# Fitting a nanobody to an ATP synthase delta/epsilon domain

A protein face built mostly from β-strands poses an awkward chemical problem. Its greasy side chains reward being covered, but the hydroxyls, charges and backbone groups among them need new partners once water is pushed away. The face in question here belonged to an ATP synthase F1 complex delta/epsilon subunit N-terminal domain-containing protein from Spirochaetota, and the binder was a 119-residue nanobody.

Target sequence: MNEFRLVISSCLQIVYEGNVNYCGITTPDGSLGIEAHHEPFFALLREKSEIILKSGSNTRTIQAASGFLSFNENSCLIAAEVL

Starting nanobody: QVKLQESGGGLVQPGGSLRLSCASSVPIFTFNIVGWYRQAPGKQRELVAGIASGGRAEYADSVKGRFTISRDDAKNTVFLQMNSLTTEDTAVYYCNAVSYADGEVNFYWGQGTQVTVSS

Co-folded model of the target and the binder:
Amino acid sequence: MNEFRLVISSCLQIVYEGNVNYCGITTPDGSLGIEAHHEPFFALLREKSEIILKSGSNTRTIQAASGFLSFNENSCLIAAEVL
Amino acid sequence: QVKLQESGGGLVQPGGSLRLSCASSVPIFTFNIVGWYRQAPGKQRELVAGIASGGRAEYADSVKGRFTISRDDAKNTVFLQMNSLTTEDTAVYYCNAVSYADGEVNFYWGQGTQVTVSS
């Protein structure tokens, strides 16, 4: 299965950590989705936007006030203020 | 221990410029994200700009086109060049770094540097 490591952190706490096949975010320029083996990527999250993650058939949504997303070497770190 | 030290703040007239520095006690390539945040009196801290280990930068809409974040890995320093300042930019500016390694997320904050934009 094509998966990548996702870590979502907020205020010194890990809010989510696991392997996922999809992570969707909204940036000021629009929404986009990240899948395994994506090229290196860095983005600002739109204020009060949703992070959508999928693991197998499960979908989870986390609402973020602000934050950054960094993807590299099949790993995704989101450092955000989670609502 | 990792320490971040901000400098370069001060008093400036509207339309002026300042350059903030965030010096790190460790190599900055070890951080996944280095960012600048600011907090004005009575307001919540807000994100200003961020730069990834690969050099890509992103900015809040309120500062885009006026502020530039950059990094100098040889000096272990991240900079924020702030141009065309207005009174709305008055705040304490904080440097933040985030790393993720070996299943561990670490956050580091500086003590802040005051920027005051006033006639």
């Amino acid at each position: 299965m094509n998966e990548f490591r996702l870590v979502i952190s907020s205020c010194l706490q890990i809010v989510y950590e696991g392997n996922v096949n999809y992570c969707g975010i909204t940036t000021p320029d629009g929404s986009l989705g990240i899948e395994a083996h994506h090229e290196p990527f860095f983005a600002l999250l739109r204020e009060k936007s949703e992070i959508i993650l999928k693991s197998g058939s499960n979908t989870r949504t986390i609402q973020a006030a602000s934050g950054f997303l960094s993807f590299n070497e099949n790993s995704c770190l989101i450092a955000a203020e989670v609502l | 221990q990792v320490k971040l030290q901000e400098s370069g703040g001060g008093l400036v007239q509207p339309g002026g410029s300042l350059r903030l520095s965030c010096a790190s006690s460790v190599p900055i390539f070890t951080f996944n994200i280095v960012g600048w945040y600011r907090q004005a009196p009575g307001k919540q801290r807000e994100l200003v700009a961020g730069i990834a280990s690969g050099g890509r930068a992103e900015y809040a809409d309120s500062v885009k086109g006026r502020f530039t974040i950059s990094r100098d890995d040889a000096k272990n320093t991240v900079f924020l060049q702030m141009n065309s300042l207005t009174t709305e930019d008055t705040a304490v500016y904080y440097c933040n770094a985030v790393s993720y390694a070996d299943g561990e997320v670490n956050f580091y904050w500086g003590q802040g540097t005051q920027v005051t934009v006033s006639s």

Residues are numbered sequentially along each chain, without an antibody numbering scheme. Every structure and every change in binding described here came from computation, and none was measured.

In the starting model, the nanobody's I33 (CDR1), L47 (framework), and A52, R56 and E58 (CDR2) covered a patch around the target's F42, L44 and F68. CDR3 reached across to the target's V7, S9, L12, I14, L77 and A79. A script chose the mutations, always in the nanobody, and each variant was built on and compared with the best design so far, the incumbent.

1. R56N and E58K, both in CDR2, together gave a predicted gain. Position 56 still leaned on the target's F42, while K58 kept the glutamate's contacts with F42 and A43 but left L44. No new hydrogen bond or salt bridge appeared, so the contacts offered no clear explanation. This variant became the incumbent.

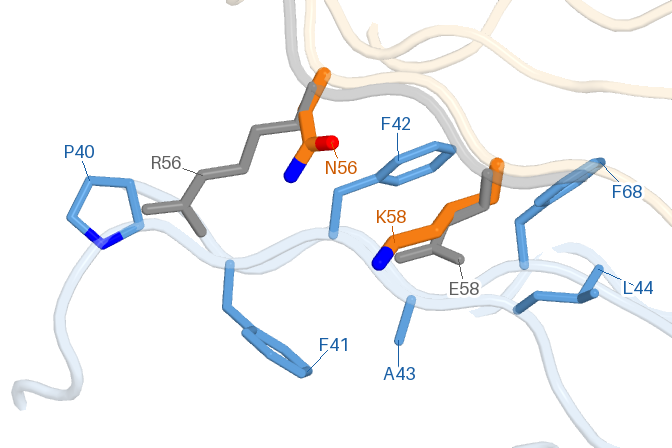
R56N and E58K near the target's F42, A43 and L44, with old side chains in gray, new ones in orange and target residues in blue. These views use one predicted model apiece and draw its polar contacts as dashes; the text counts only contacts that most of the models share.

2. Pairing I33M in CDR1 with A52I in CDR2 was predicted to impair binding severely, and the complex could no longer be modelled reliably. I33 had rested against the target's F42, F68 and S70, and A52 against F42. Two reshaped side chains may have crowded the same ring, though either could have been responsible. Neither was kept.

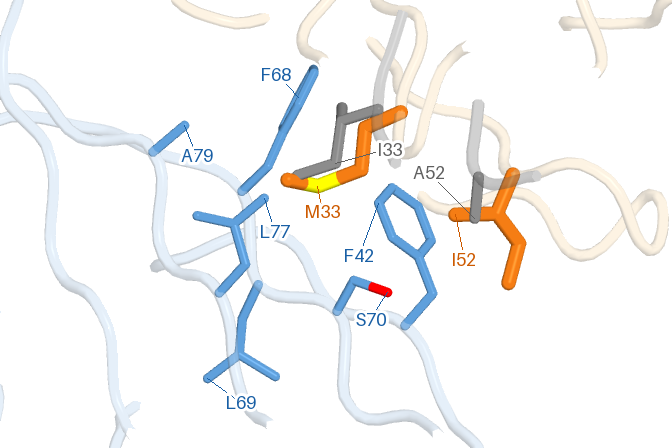
I33M and A52I beside the target's F42, F68 and S70.

3. G50A in CDR2 and F107L in CDR3 brought a large predicted loss, with no trustworthy binding arrangement. G50 had grazed the target's F42 and F68, where even an added methyl group might not fit. F107 had lain against the target's S9 and L12, and leucine offered less surface to cover them. The incumbent stayed.

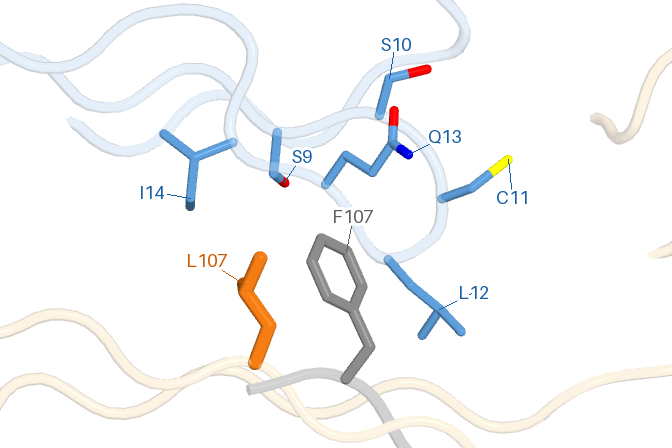
F107L near the target's S9 and L12.

4. The CDR2 mutations I51L and S53L were predicted to impair binding sharply, leaving the nanobody's placement uncertain. I51 had only brushed the target's F42, and S53 had no consistent partner, so lost contacts explained little. The loop's own shape may have been disturbed. Both mutations were dropped.

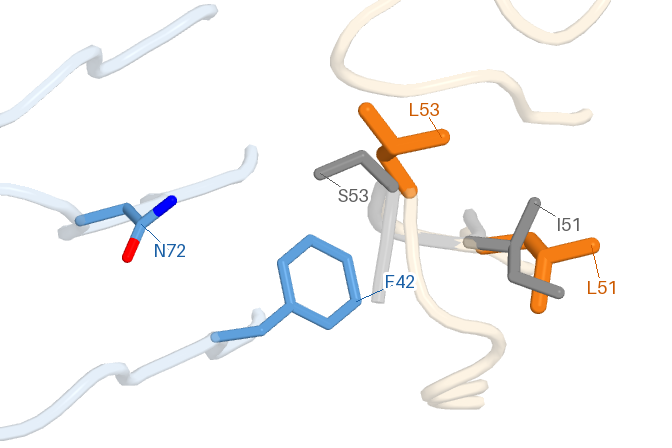
I51L and S53L with the target's F42 and N72.

5. With I51P in CDR2 and Y100R in CDR3, the predicted loss was large and no dependable complex emerged. Y100 had covered the target's V7 and L77 and hydrogen-bonded to E17. Position 51 offered little direct contact, but proline removes a backbone hydrogen-bond donor and could have distorted the start of CDR2. The pair was discarded.

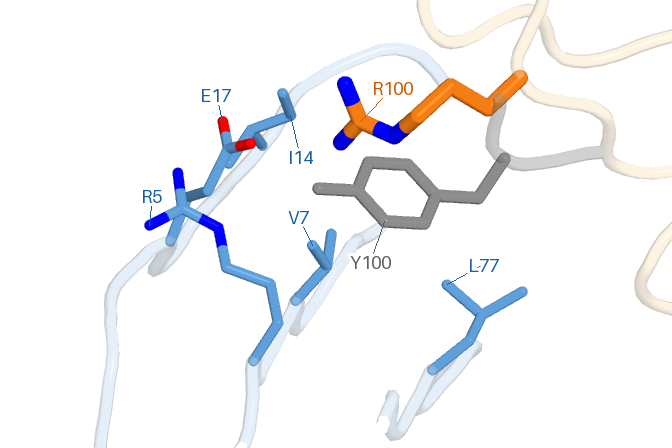
Y100R laid onto the earlier design's pose, near the target's V7, E17 and L77.

6. N56A and A57T in CDR2 left predicted binding about the same. Alanine touched the target's F42 as asparagine had, and position 57 stayed at the fringe of that ring. The contact at 56 apparently needed little beyond the base of the side chain. The incumbent was retained.

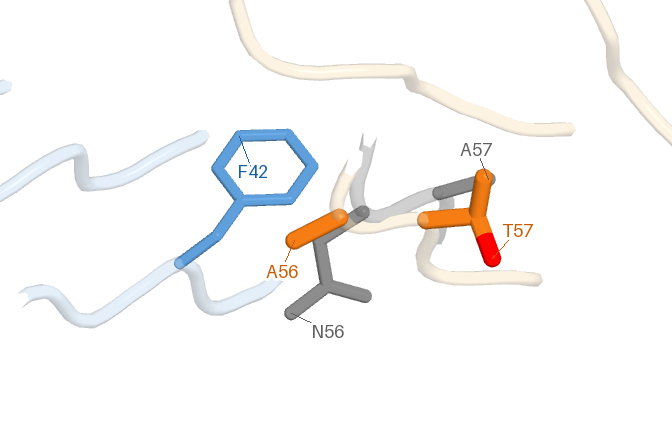
N56A and A57T next to the target's F42.

7. Combining I33Y in CDR1 with G103K in CDR3 produced a large predicted loss, without a credible docked structure. Tyrosine's rigid ring may have fitted poorly where I33 had nestled among the target's F42, F68 and S70. G103 had only skimmed the target's E17, but replacing a glycine can also restrict a loop. Neither mutation went forward.

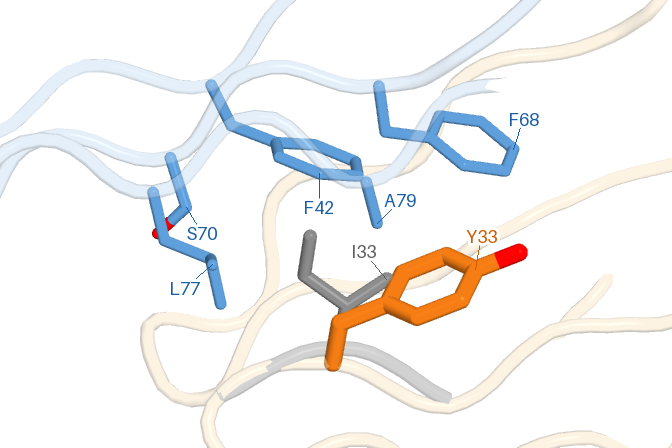
I33Y laid onto the earlier design's pose, among the target's F42, F68 and S70.

8. S53T in CDR2 and F107D in CDR3 were predicted to improve binding greatly. Position 53 still had no regular partner. D107 kept phenylalanine's contact with the target's L12 and added hydrogen bonds to S9 and the L12 backbone, suggesting that this edge of the site rewarded polar partners. Elsewhere, the nanobody's I33 reached the target's L77, Y100 hydrogen-bonded to R5, and W109 met L12. Both mutations entered the new incumbent.

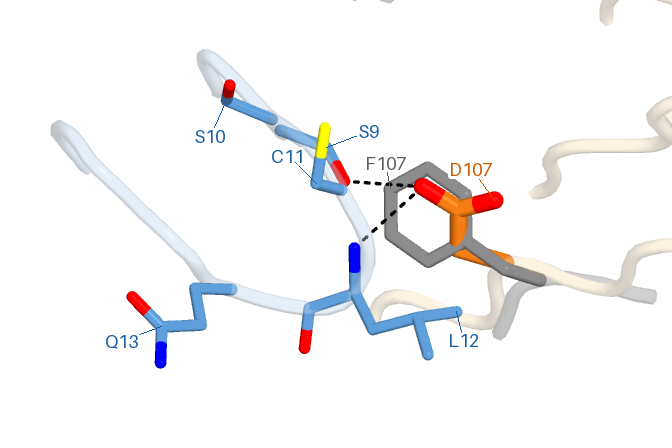
F107D beside the target's S9 and L12.

9. I33M in CDR1, together with D107W in CDR3, yielded a large predicted gain. Flexible M33 kept isoleucine's contacts with the target's F42, F68, S70 and L77 and added L69. W107 gave up the target's L12 but spread over S9, S10, C11, A79 and A80, hydrogen-bonding to S9 and the S10 backbone. Tryptophan plausibly suited this spot by combining a broad surface with polar bonding. A few contacts shifted elsewhere, and the nanobody's K64 formed a salt bridge with the target's D29. This became the incumbent, and methionine's presence in it cast suspicion on A52I in variant 2.

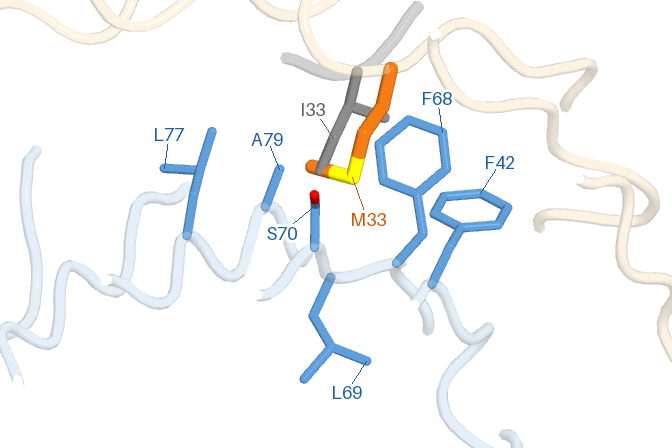
I33M among the target's F42, F68, L69, S70 and L77.

10. K58R in CDR2 and W107N in CDR3 were predicted to impair binding markedly. R58 preserved lysine's contacts with the target's F42 and L44 and even added a hydrogen bond to the F42 backbone. N107, however, touched only the target's L12, surrendering tryptophan's broad footprint and both hydrogen bonds. That looked the likelier cause, and the incumbent stood.

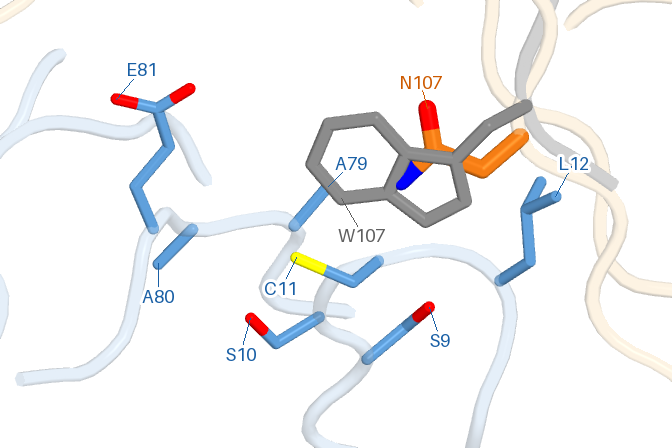
W107N near the target's S9, S10, C11, L12, A79 and A80.

11. A large predicted loss followed M33K in CDR1 and Y100W in CDR3. Of methionine's five target partners, K33 kept only F68, probably because a charged tip was ill suited to so greasy a patch. W100 held the target's V7 and L77 and added S75 and C76, but the nanobody's L47 lost F68 and W107 lost its packing against S9. Both mutations were set aside.

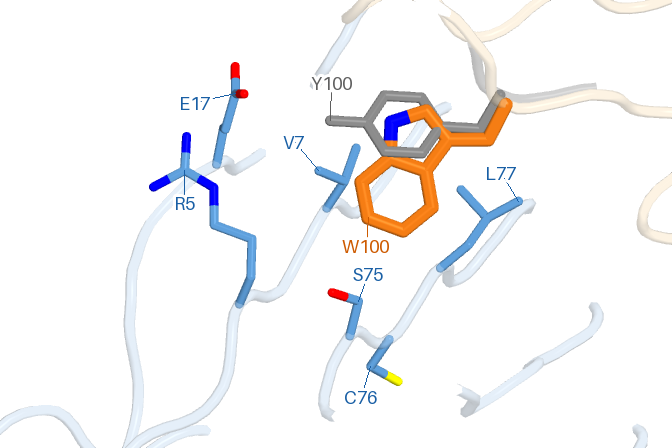
Y100W with the target's V7, S75, C76 and L77.

12. N56L in CDR2 with Y100R in CDR3 made little difference to predicted binding. L56 drew back from the target's F42. R100 covered the target's V7 and L77 as tyrosine had and hydrogen-bonded to S75, perhaps offsetting its closeness to the like-charged R5. The incumbent remained, and this tolerance of arginine pointed toward I51P as the trouble in variant 5.

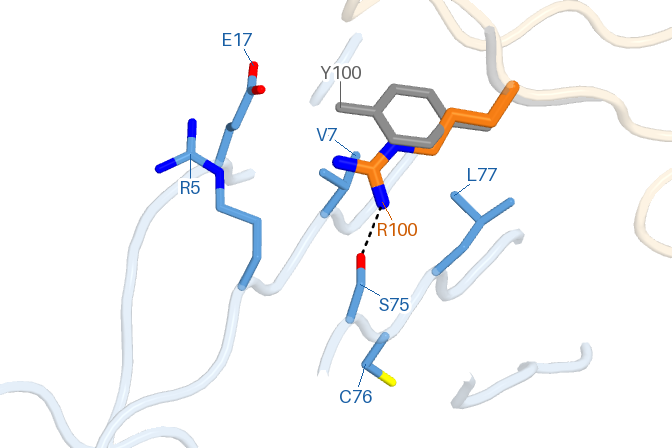
Y100R near the target's R5, V7, S75 and L77.

13. For the CDR2 pair A52S and Y59F, predicted binding was essentially unchanged. Serine, scarcely larger than alanine, still sat against the target's F42. Position 59 remained on the margins of the target's P28 and L44, where its hydroxyl seemed dispensable. Neither change was adopted.

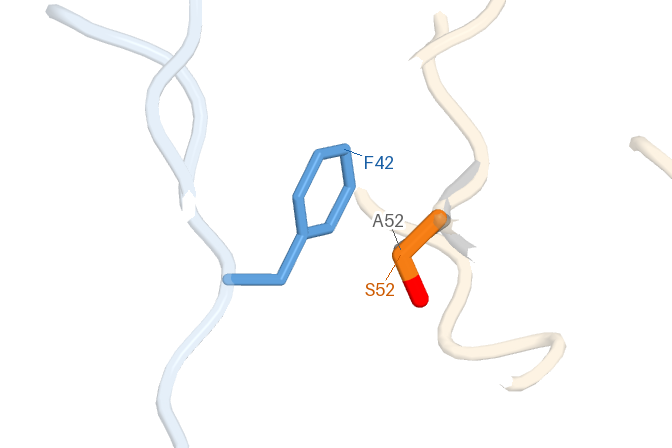
A52S against the target's F42.

14. Y59L in CDR2 and V105F in CDR3 gave neither a clear predicted gain nor a loss. L59 kept only a glancing contact with the target's L44. F105 retained valine's contacts with the target's S9, I14 and L77 and added V7, I78 and A79. There was evidently room for a ring, but the wider coverage did not displace the incumbent.

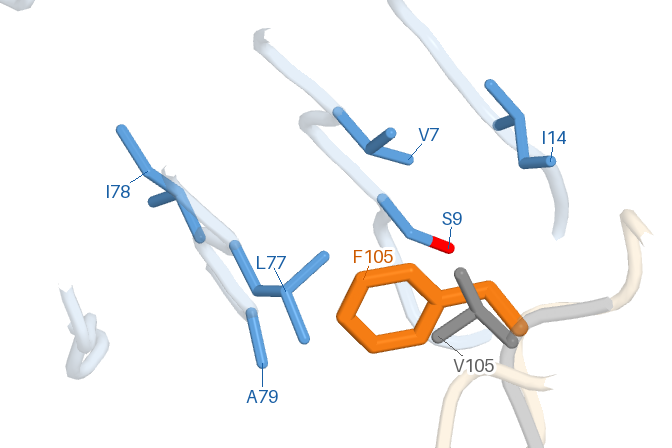
V105F over the target's V7, S9, I14, L77, I78 and A79.

15. A52L in CDR2 plus N96R in CDR3 was predicted to impair binding substantially. L52 still touched the target's F42, while R96 traded a faint contact with F68 for a salt bridge to E81. These contacts did not account for the loss, although bulk at 52 had also accompanied one in variant 2. The variant was rejected.

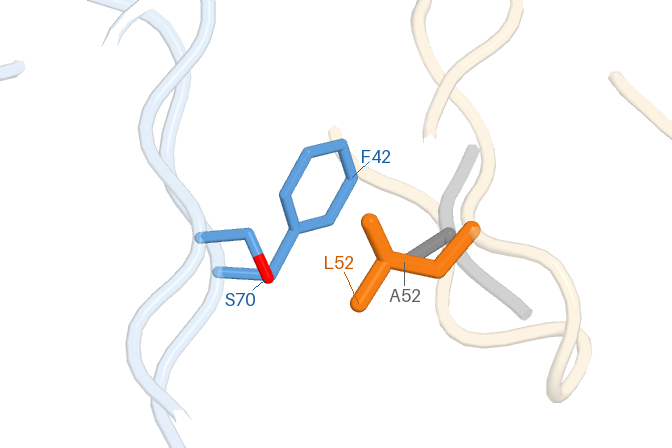
A52L beside the target's F42 and S70.

16. K58A in CDR2 and W107D in CDR3 led to a large predicted loss. A58 kept the target's F42 and L44 and added A43. D107 touched only the target's L12, with neither tryptophan's coverage nor the hydrogen bonds aspartate had made in variant 8. A small polar group seemed a poor substitute for the indole ring, so the incumbent was kept.

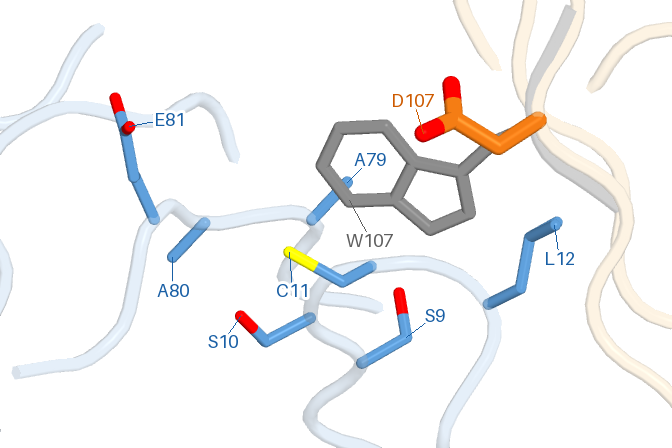
W107D near the target's S9, S10, C11, L12, A79 and A80.

17. Y59N in CDR2 and V98S in CDR3 were predicted to impair binding heavily. Position 59 stayed peripheral, but S98 nearly lost valine's contacts with the target's F68 and A79. The nanobody's V105 also left the target's L77, and W107 lost its bond to the S10 backbone while reaching E81. Since 59 had tolerated other changes, losing a nonpolar support at 98 was the more plausible cause. Neither mutation survived.

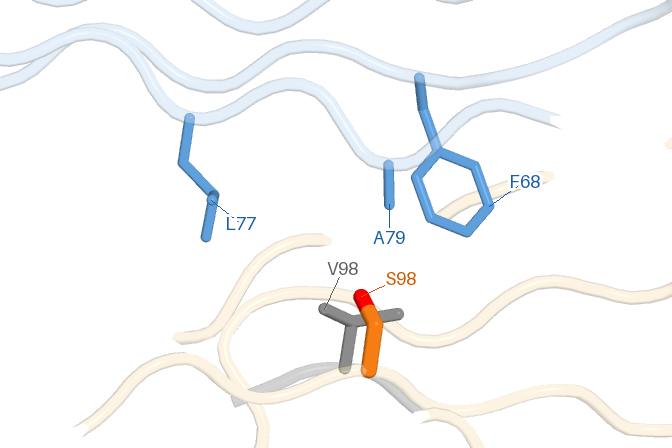
V98S by the target's F68, L77 and A79.

18. M33I in CDR1 with W107N in CDR3 caused a large predicted loss. I33 let go of the target's L69, and N107 retained only a hydrogen bond to S9. The salt bridge from the nanobody's K64 to the target's D29 also disappeared. This undid much of what variant 9 had built, without separating the two positions' contributions. The incumbent held.

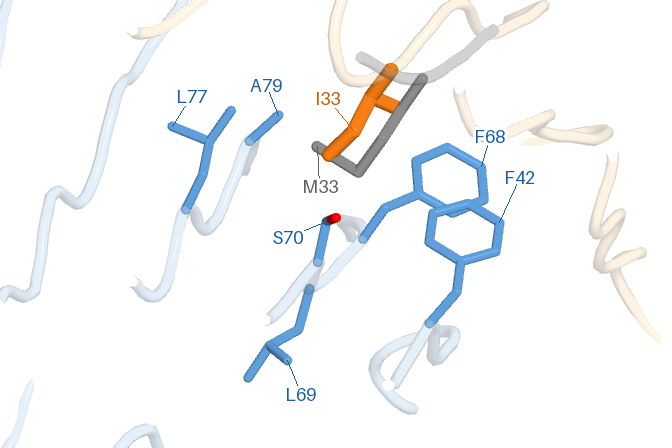
M33I among the target's F42, F68, L69, S70 and L77.

19. Y59F in CDR2 and G103R in CDR3 had no appreciable effect on predicted binding. F59 stayed at the edge of the target's P28 and L44. G103 had grazed the target's I14, whereas R103 approached the like-charged R5. Neither was kept, but tolerance of a long cation at 103 made I33Y the stronger suspect in variant 7.

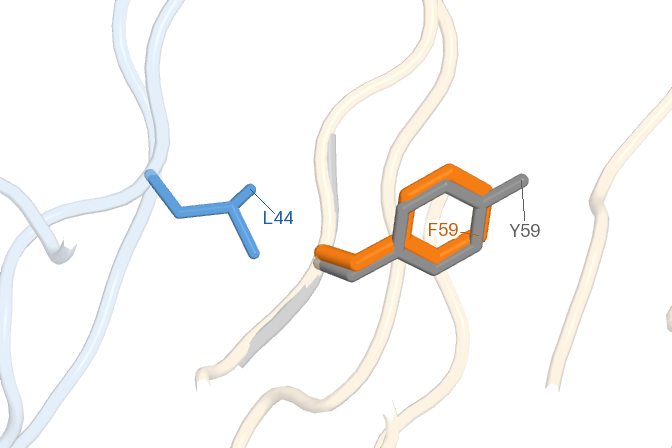
Y59F near the target's L44.

The best design overall was variant 9, which differed from the start by I33M, S53T, R56N, E58K and F107W. Its interface was modelled with confidence, and it represented a large predicted gain over the starting nanobody.

Final nanobody: QVKLQESGGGLVQPGGSLRLSCASSVPIFTFNMVGWYRQAPGKQRELVAGIATGGNAKYADSVKGRFTISRDDAKNTVFLQMNSLTTEDTAVYYCNAVSYADGEVNWYWGQGTQVTVSS

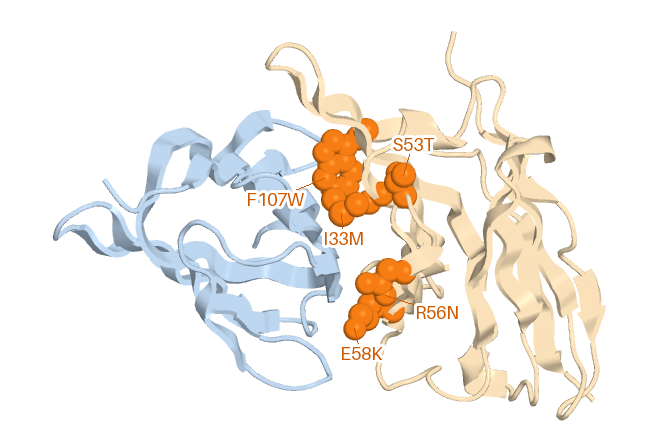
The whole final complex, with the target in pale blue, the nanobody in pale orange and side chains that differ from the start as orange spheres.

Because mutations always came in pairs, the lessons for single positions remain inferences. The predictions favored a flexible nonpolar side chain at nanobody position 33, ideally methionine, against the target's F42, F68 and L77. At 107 they favored tryptophan, covering the target's S9 to C11, A79 and A80 while making hydrogen bonds. The nanobody's L47 and V98 supplied nonpolar support around the target's F68, and Y100 and V105 extended the cover to V7, I14 and L77.

Nanobody positions 56, 59, 100, 103 and 105 accepted some substitutions with little predicted change. The predictions argued for keeping 52 small and leaving G50 and I51 alone, and against lysine or tyrosine at 33, serine at 98, or trading W107 for a small polar residue.